User: A tryptophan stands out in this site, on a target helix beside a glutamate and a leucine. The target is the dATP/dGTP diphosphohydrolase N-terminal domain-containing protein from Kostyavirus.

Target sequence: MGKTKRYKKIDKVLNDHFRKAEKTPKGKWWWGANYVLAEAIAAACYHVRVDGVHLFTDEEEAELVKLELLMLAYESDELLTNCTAQESSWLWAEAMYLLGRWLDRLWS

Starting 63-residue minibinder: MSEKEKIFLYGVKPYREAMAIVDKDPDDVRARATAILGILIAVAATGLSFQEAEAKLNRFIEQ

Folding the sequences together gives this model.
């Protein structure tokens, strides 16, 4: 359990999503799953950085902050308001790059 | 240094590097996206609007 209550809602979001999936026809449980997954990744980035047992370099912490914020910005009004479609595409590419670097390290 | 100050500084580096490119080539979409990422980090750190956070970053990199 993390030291702060940021992302306390992620447990509720996940539980609500899976409860809805239990009630839907097979093949529809993943509607909206991308948003749930993005928030879960953001929560993991935050908790590894803040509550994890590993000390990260400043550069590593910056990458975790970037990935967290990009996952929270996924299809947000902030991106729609301030980005062209091409700019949003590059931000998402950066998010996927950072995810690839960090996915196996989002433990502890 | 506070957590918010540290996070703001994490936005400065990508913003400065990106803007050096954008100043010479405004059509570099990757650089513009990187500058936007720096601004989003600054928004998260400060609570300012996107435009206010951008202005703060500009003042910071001019020093």
């Amino acid at each position: 359990m993390g030291k702060t209550k940021r992302y306390k809602k992620i447990d509720k979001v996940l539980n609500d999503h899976f409860r809805k999936a239990e009630k839907t026809p097979k093949g529809k449980w993943w509607w909206g799953a991308n948003y749930v997954l993005a928030e879960a990744i953001a929560a993991a980035c935050y908790h590894v950085r803040v509550d994890g047992v590993h000390l990260f370099t400043d550069e590593e912490e910056a990458e975790l902050v970037k990935l967290e914020l990009l996952m929270l910005a996924y299809e947000s009004d902030e991106l729609l308001t301030n980005c062209t479609a091409q700019e949003s595409s590059w931000l998402w590419a950066e998010a996927m790059y950072l995810l690839g670097r960090w996915l196996d390290r989002l433990w502890s | 240094m506070s957590e918010k100050e540290k996070i703001f500084l994490y936005g400065v580096k990508p913003y400065r590097e990106a803007m050096a490119i954008v100043d010479k080539d405004p059509d570099d979409v990757r650089a513009r996206a990187t500058a936007i990422l720096g601004i989003l980090i600054a928004v998260a750190a400060t609570g300012l609007s996107f435009q206010e956070a951008e202005a703060k970053l500009n003042r910071f990199i001019e020093q």

How do they fit together?

Model: The structures are computed, and every binding outcome is a prediction drawn from a modeled interface, not a measurement. That tryptophan, target Trp90, meets binder helix 2, which also covers target Glu87 and Leu69. Helix 1 faces target Arg49, Glu61 and Val65, while helix 3 reaches target Asn82.

User: Binder Leu40, in helix 2, rests against target Glu78. What does Leu40Phe do?

Model: Predicted affinity is much lower than for the start. No reliable pose emerges, so it is only a guess that the ring is too bulky.

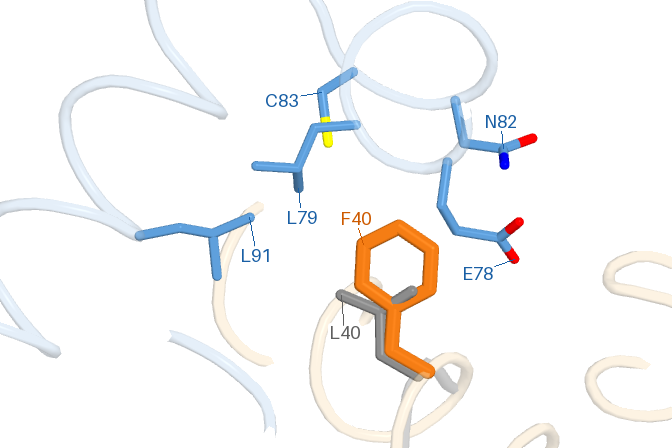
Leu40Phe overlaid on the earlier pose, with the old side chain gray, the new one orange, and target Glu78, Leu79, Asn82, Cys83 and Leu91 blue. Here and below, any dashes link polar atoms that lie close in one sampled model; the discussion ignores those that don't recur across predictions.

User: In helix 1, binder Tyr10 contacts target Asp58, Ala62 and Val65 and hydrogen-bonds to Glu61. What about Tyr10Asn?

Model: It is predicted to weaken binding greatly. The candidate cannot be placed with confidence; asparagine is probably too small and polar to cover this patch.

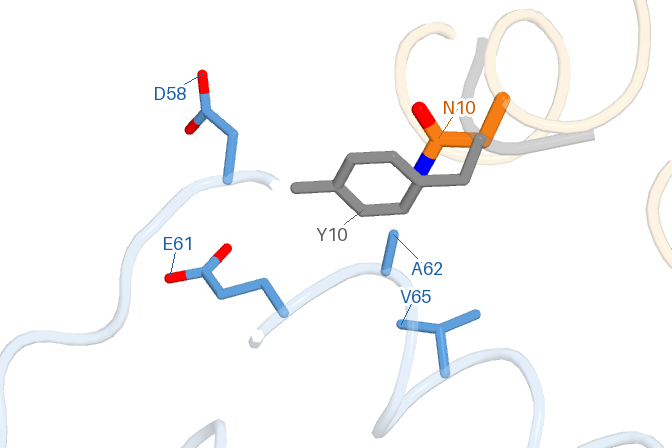
Tyr10Asn with target Asp58, Glu61, Ala62 and Val65.

User: Binder Pro14, also in helix 1, has no consistent target contact. And Pro14Ile?

Model: Predicted binding is reduced. The pose is uncertain, but simply removing a helix-straining proline is apparently not enough.

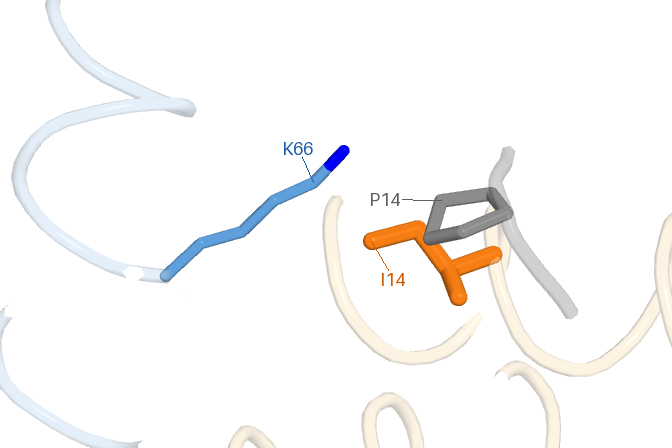
Pro14Ile with target Lys66.

User: How does Leu40Ile fare, replacing the leucine against target Glu78?

Model: It comes out far ahead in the prediction and becomes the running best. Isoleucine only grazes target Leu69, Ala73, Glu78 and Leu79, which hardly explains the gain. Its branching near the backbone may fit better than leucine or phenylalanine.

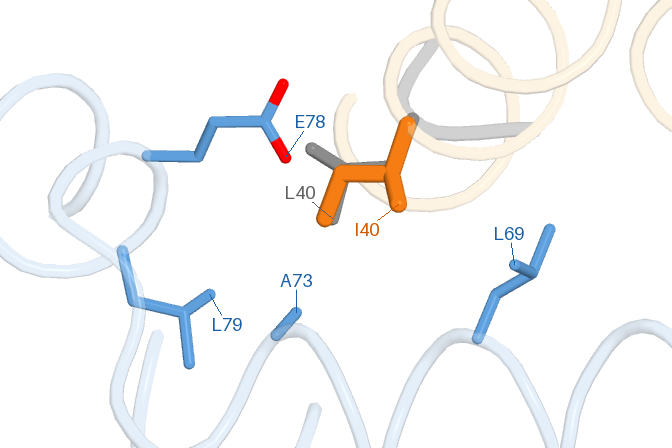
Leu40Ile with target Leu69, Ala73, Glu78 and Leu79.

User: Binder Lys6, in helix 1, forms a salt bridge with target Glu61. What happens with Lys6Tyr?

Model: Predicted binding is sharply reduced against the running best. There is no trustworthy pose, but neutral tyrosine cannot keep the charge pair, a likely cost.

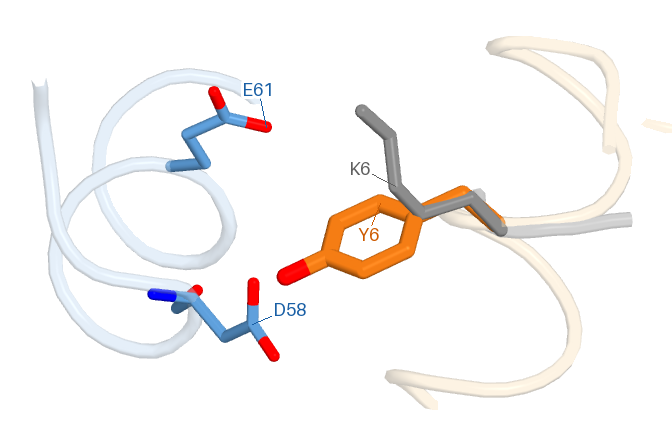
Lys6Tyr overlaid on the earlier pose, with target Asp58 and Glu61.

User: In the running best, binder Pro14 just brushes target Lys66. What about Pro14Glu?

Model: Predicted affinity is higher, and the substitution is carried forward with Leu40Ile. Glutamate lies against target Lys66 and forms a salt bridge, while binder Ile7 gains contact with target Val65. The complementary charge probably supplies what isoleucine could not.

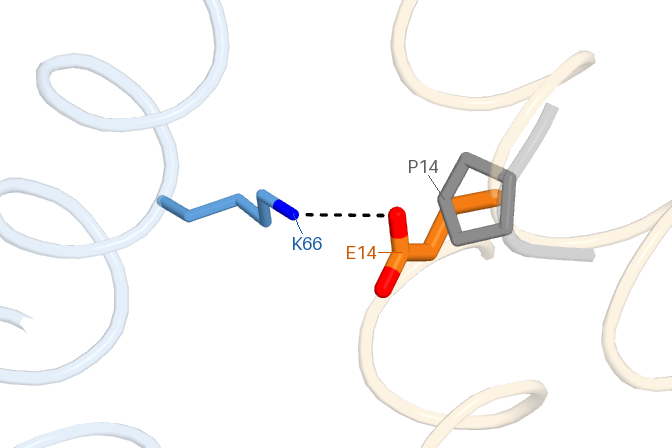
Pro14Glu with target Lys66.

User: Binder Ala44, in helix 2, touches target Leu69. How does Ala44Met compare?

Model: It falls far behind in the prediction. Methionine still touches that leucine and helix 2 gains contacts, but binder Ile7 loses target Val65 and binder Tyr10 loses target Glu61. The larger side chain may shift the binder at helix 1's expense.

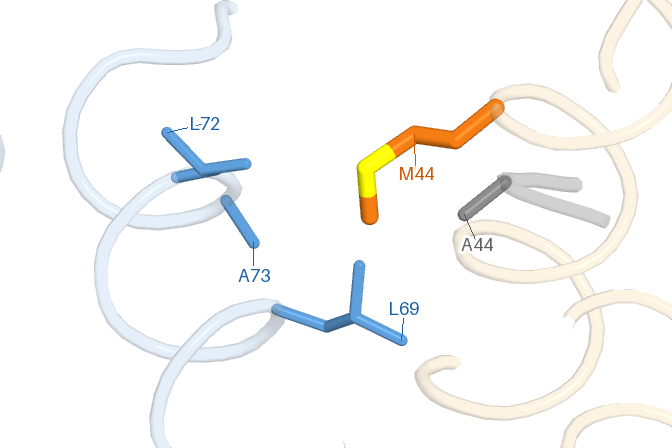
Ala44Met with target Leu69, Leu72 and Ala73.

User: Binder Glu14 pairs with target Lys66. What does Glu14Arg do?

Model: It is predicted to diminish binding severely. The placement is unresolved, though repulsion between two positive side chains is a plausible cause.

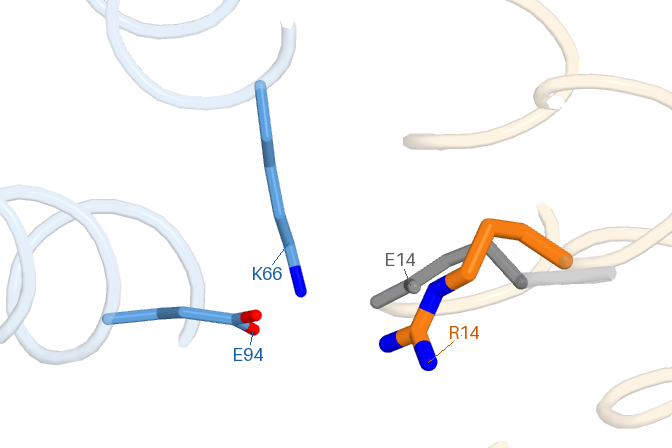
Glu14Arg with target Lys66 and Glu94.

User: Binder Arg30, in helix 2, lies against target Trp90. And Arg30Trp?

Model: Predicted affinity is far lower. The two tryptophans touch, but binder Gln51 loses a hydrogen bond to target Asn82. A flexible cation may suit the target's ring better, though the contacts leave so large a drop unexplained.

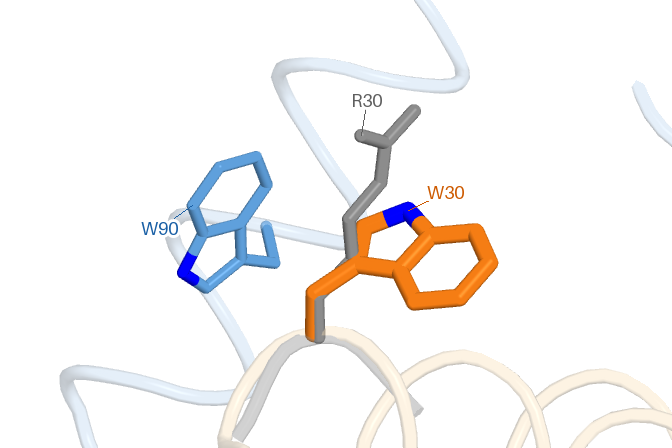
Arg30Trp with target Trp90.

User: Early in helix 1, binder Glu3 makes a salt bridge with target Arg49. What about Glu3Leu?

Model: Predicted binding is greatly reduced. Leucine scarcely reaches the arginine, and binder Ile7 comes off target Val65. Leaving that arginine without its polar partner is the likely problem.

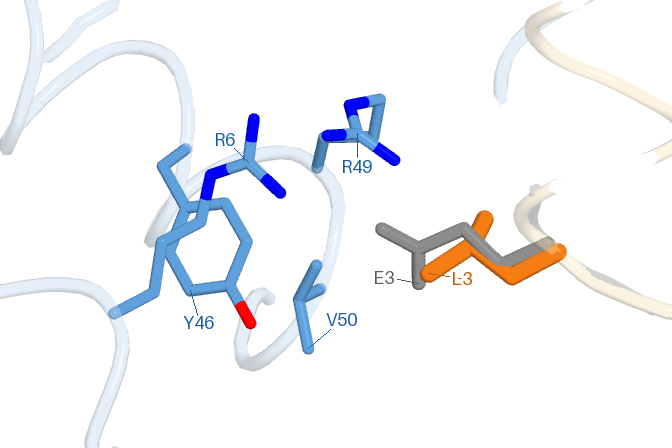
Glu3Leu with target Arg6, Tyr46, Arg49 and Val50.

User: Binder Ile36, in helix 2, sits against target Cys83 and Glu87. How does Ile36Lys fare?

Model: It is predicted to strengthen binding and joins the running best. Lysine keeps both contacts, adding a salt bridge to target Glu87 and a hydrogen bond to the backbone of target Asn82. Its carbon chain seems to preserve the packing while its charged tip satisfies nearby polar groups.

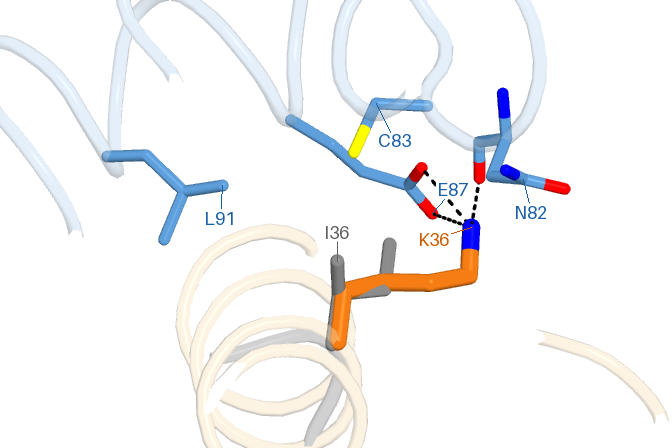
Ile36Lys with target Asn82, Cys83, Glu87 and Leu91.

User: On that background, what does Glu14Leu do at the position paired with target Lys66?

Model: This candidate comes out far behind in the prediction. Leucine finds no lasting partner. Despite some new packing elsewhere, binder Tyr10 loses target Glu61 and binder Ala44 loses target Leu69. The missing salt bridge may have helped align helix 1.

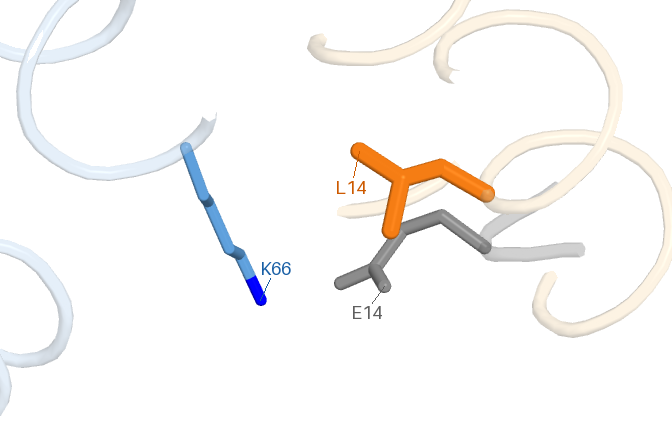
Glu14Leu with target Lys66.

User: Binder Tyr10 now hydrogen-bonds to target Glu61 and covers Ala62 and Val65. What about Tyr10Leu?

Model: Predicted binding is essentially unchanged, so tyrosine stays. Leucine still covers target Ala62 and Val65, although the hydrogen bond goes, as does binder Lys6's salt bridge. Set beside asparagine, this suggests that nonpolar coverage matters most here.

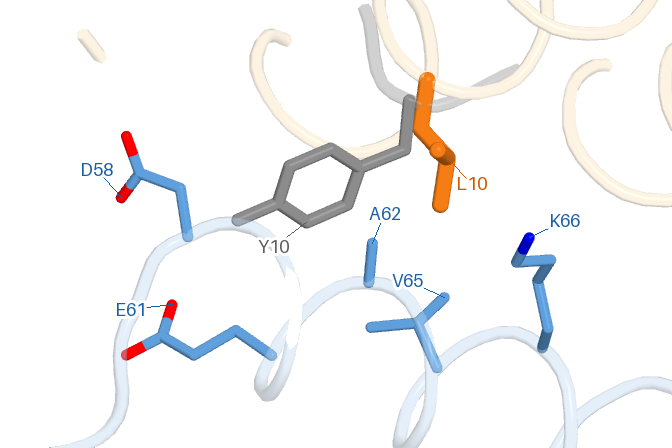
Tyr10Leu with target Asp58, Glu61, Ala62, Val65 and Lys66.

User: And Glu3Gln, at the salt bridge with target Arg49?

Model: It comes out about level in the prediction and is not kept. Glutamine hydrogen-bonds to the arginine, and binder Lys6 gains a salt bridge with target Asp58. A polar partner, which leucine was not, appears sufficient even without a charge.

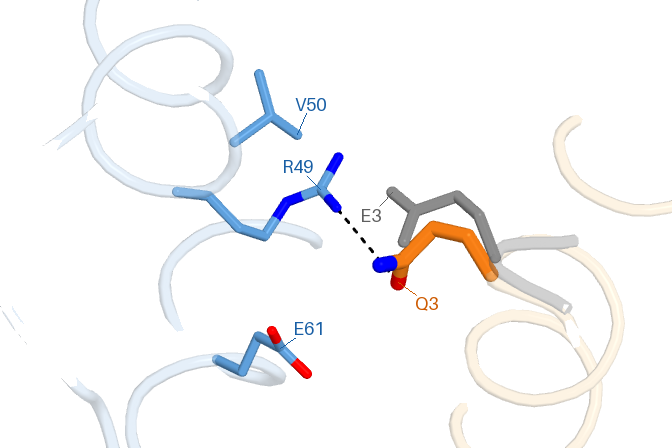
Glu3Gln with target Arg49, Val50 and Glu61.

User: Binder Ile41, in helix 2, contacts target Leu69. What happens with Ile41Tyr?

Model: Predicted affinity is about the same, and isoleucine remains. Tyrosine spans target Val65, Lys66 and Leu69, and binder Ala33 reaches target Trp90. However, binder Glu14 loses its salt bridge and binder Tyr10 loses target Glu61, so gains and losses may cancel.

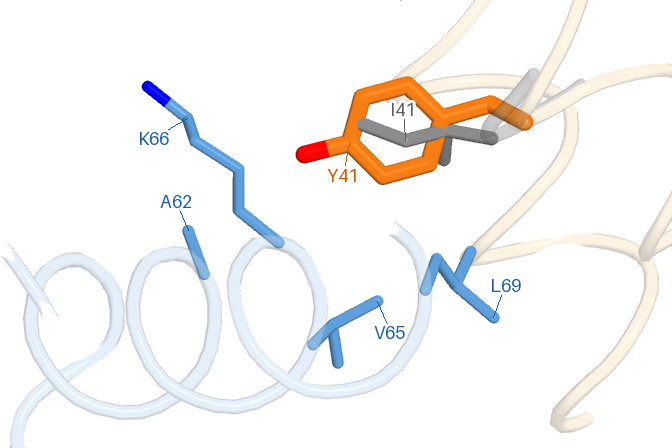
Ile41Tyr with target Ala62, Val65, Lys66 and Leu69.

User: How does Glu14Gln compare, replacing the glutamate paired with target Lys66?

Model: It is predicted to weaken binding greatly. Glutamine only skims the lysine, and although packing appears elsewhere, binder Tyr10 and Ala44 lose the same contacts as with Glu14Leu. Since glutamine resembles glutamate in shape, the negative charge is probably what counts.

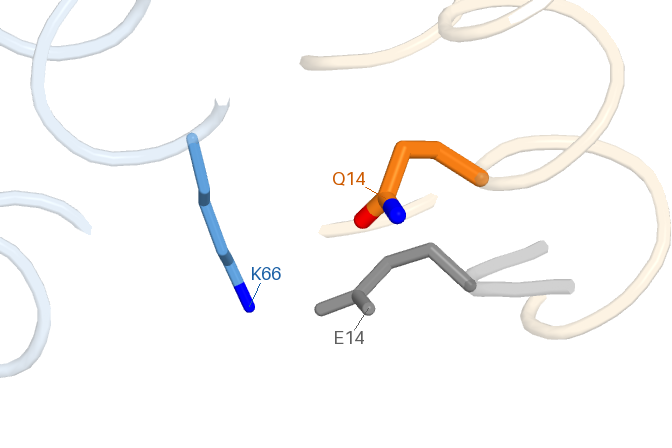
Glu14Gln with target Lys66.

User: Binder Ile7, in helix 1, rests on target Val65. What about Ile7Asn?

Model: Predicted affinity is much lower. Asparagine touches target Leu69 instead, and binder Lys6 and Tyr10 both lose target Glu61. Without its hydrophobic contact, helix 1 seems to slip.

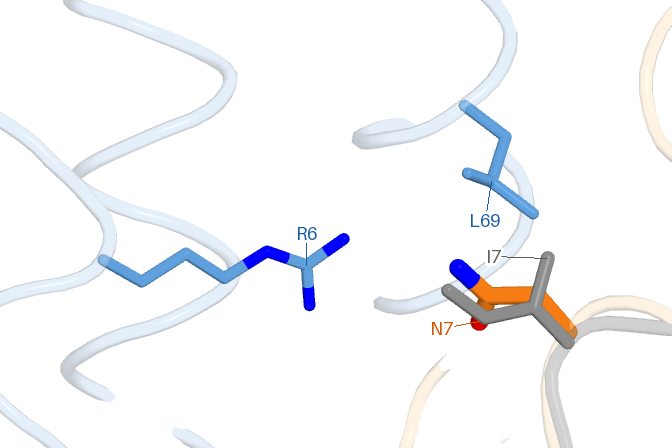
Ile7Asn with the old binder overlaid on the new pose, alongside target Arg6 and Leu69.

User: Which candidate ranks highest overall?

Model: Pro14Glu/Ile36Lys/Leu40Ile, with a confidently modeled interface and predicted affinity far higher than the start's.

Its sequence: MSEKEKIFLYGVKEYREAMAIVDKDPDDVRARATAKLGIIIAVAATGLSFQEAEAKLNRFIEQ

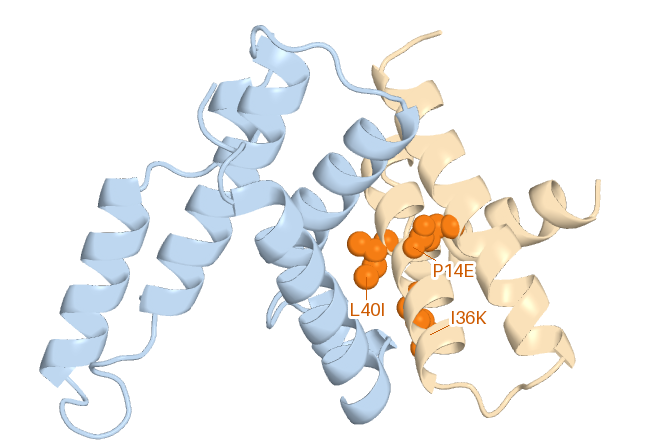
The whole final complex, with the target pale blue, the binder pale orange and the Pro14Glu/Ile36Lys/Leu40Ile side chains as orange spheres.

User: What does this target want from a binder?

Model: The predictions favor closely fitted hydrophobic packing bordered by matched polar groups. On binder helix 1, that means glutamate at 14 for target Lys66, lysine at 6 for target Glu61, and glutamate or glutamine at 3 for target Arg49. Isoleucine at 7 and tyrosine or leucine at 10 cover the patch around target Val65.

On helix 2, they favor arginine at 30 against target Trp90, lysine at 36 for target Glu87 and the Asn82 backbone, isoleucine at 40, and a small alanine at 44 against target Leu69. Position 41 accepts isoleucine or tyrosine.

They disfavor phenylalanine at 40, methionine at 44, the aromatic replacements at 6 and 30, leucine at 3, asparagine at 7 or 10, and a neutral or positive residue at 14. Extra contacts bring no predicted gain in the candidates where helix 1 gives up its own.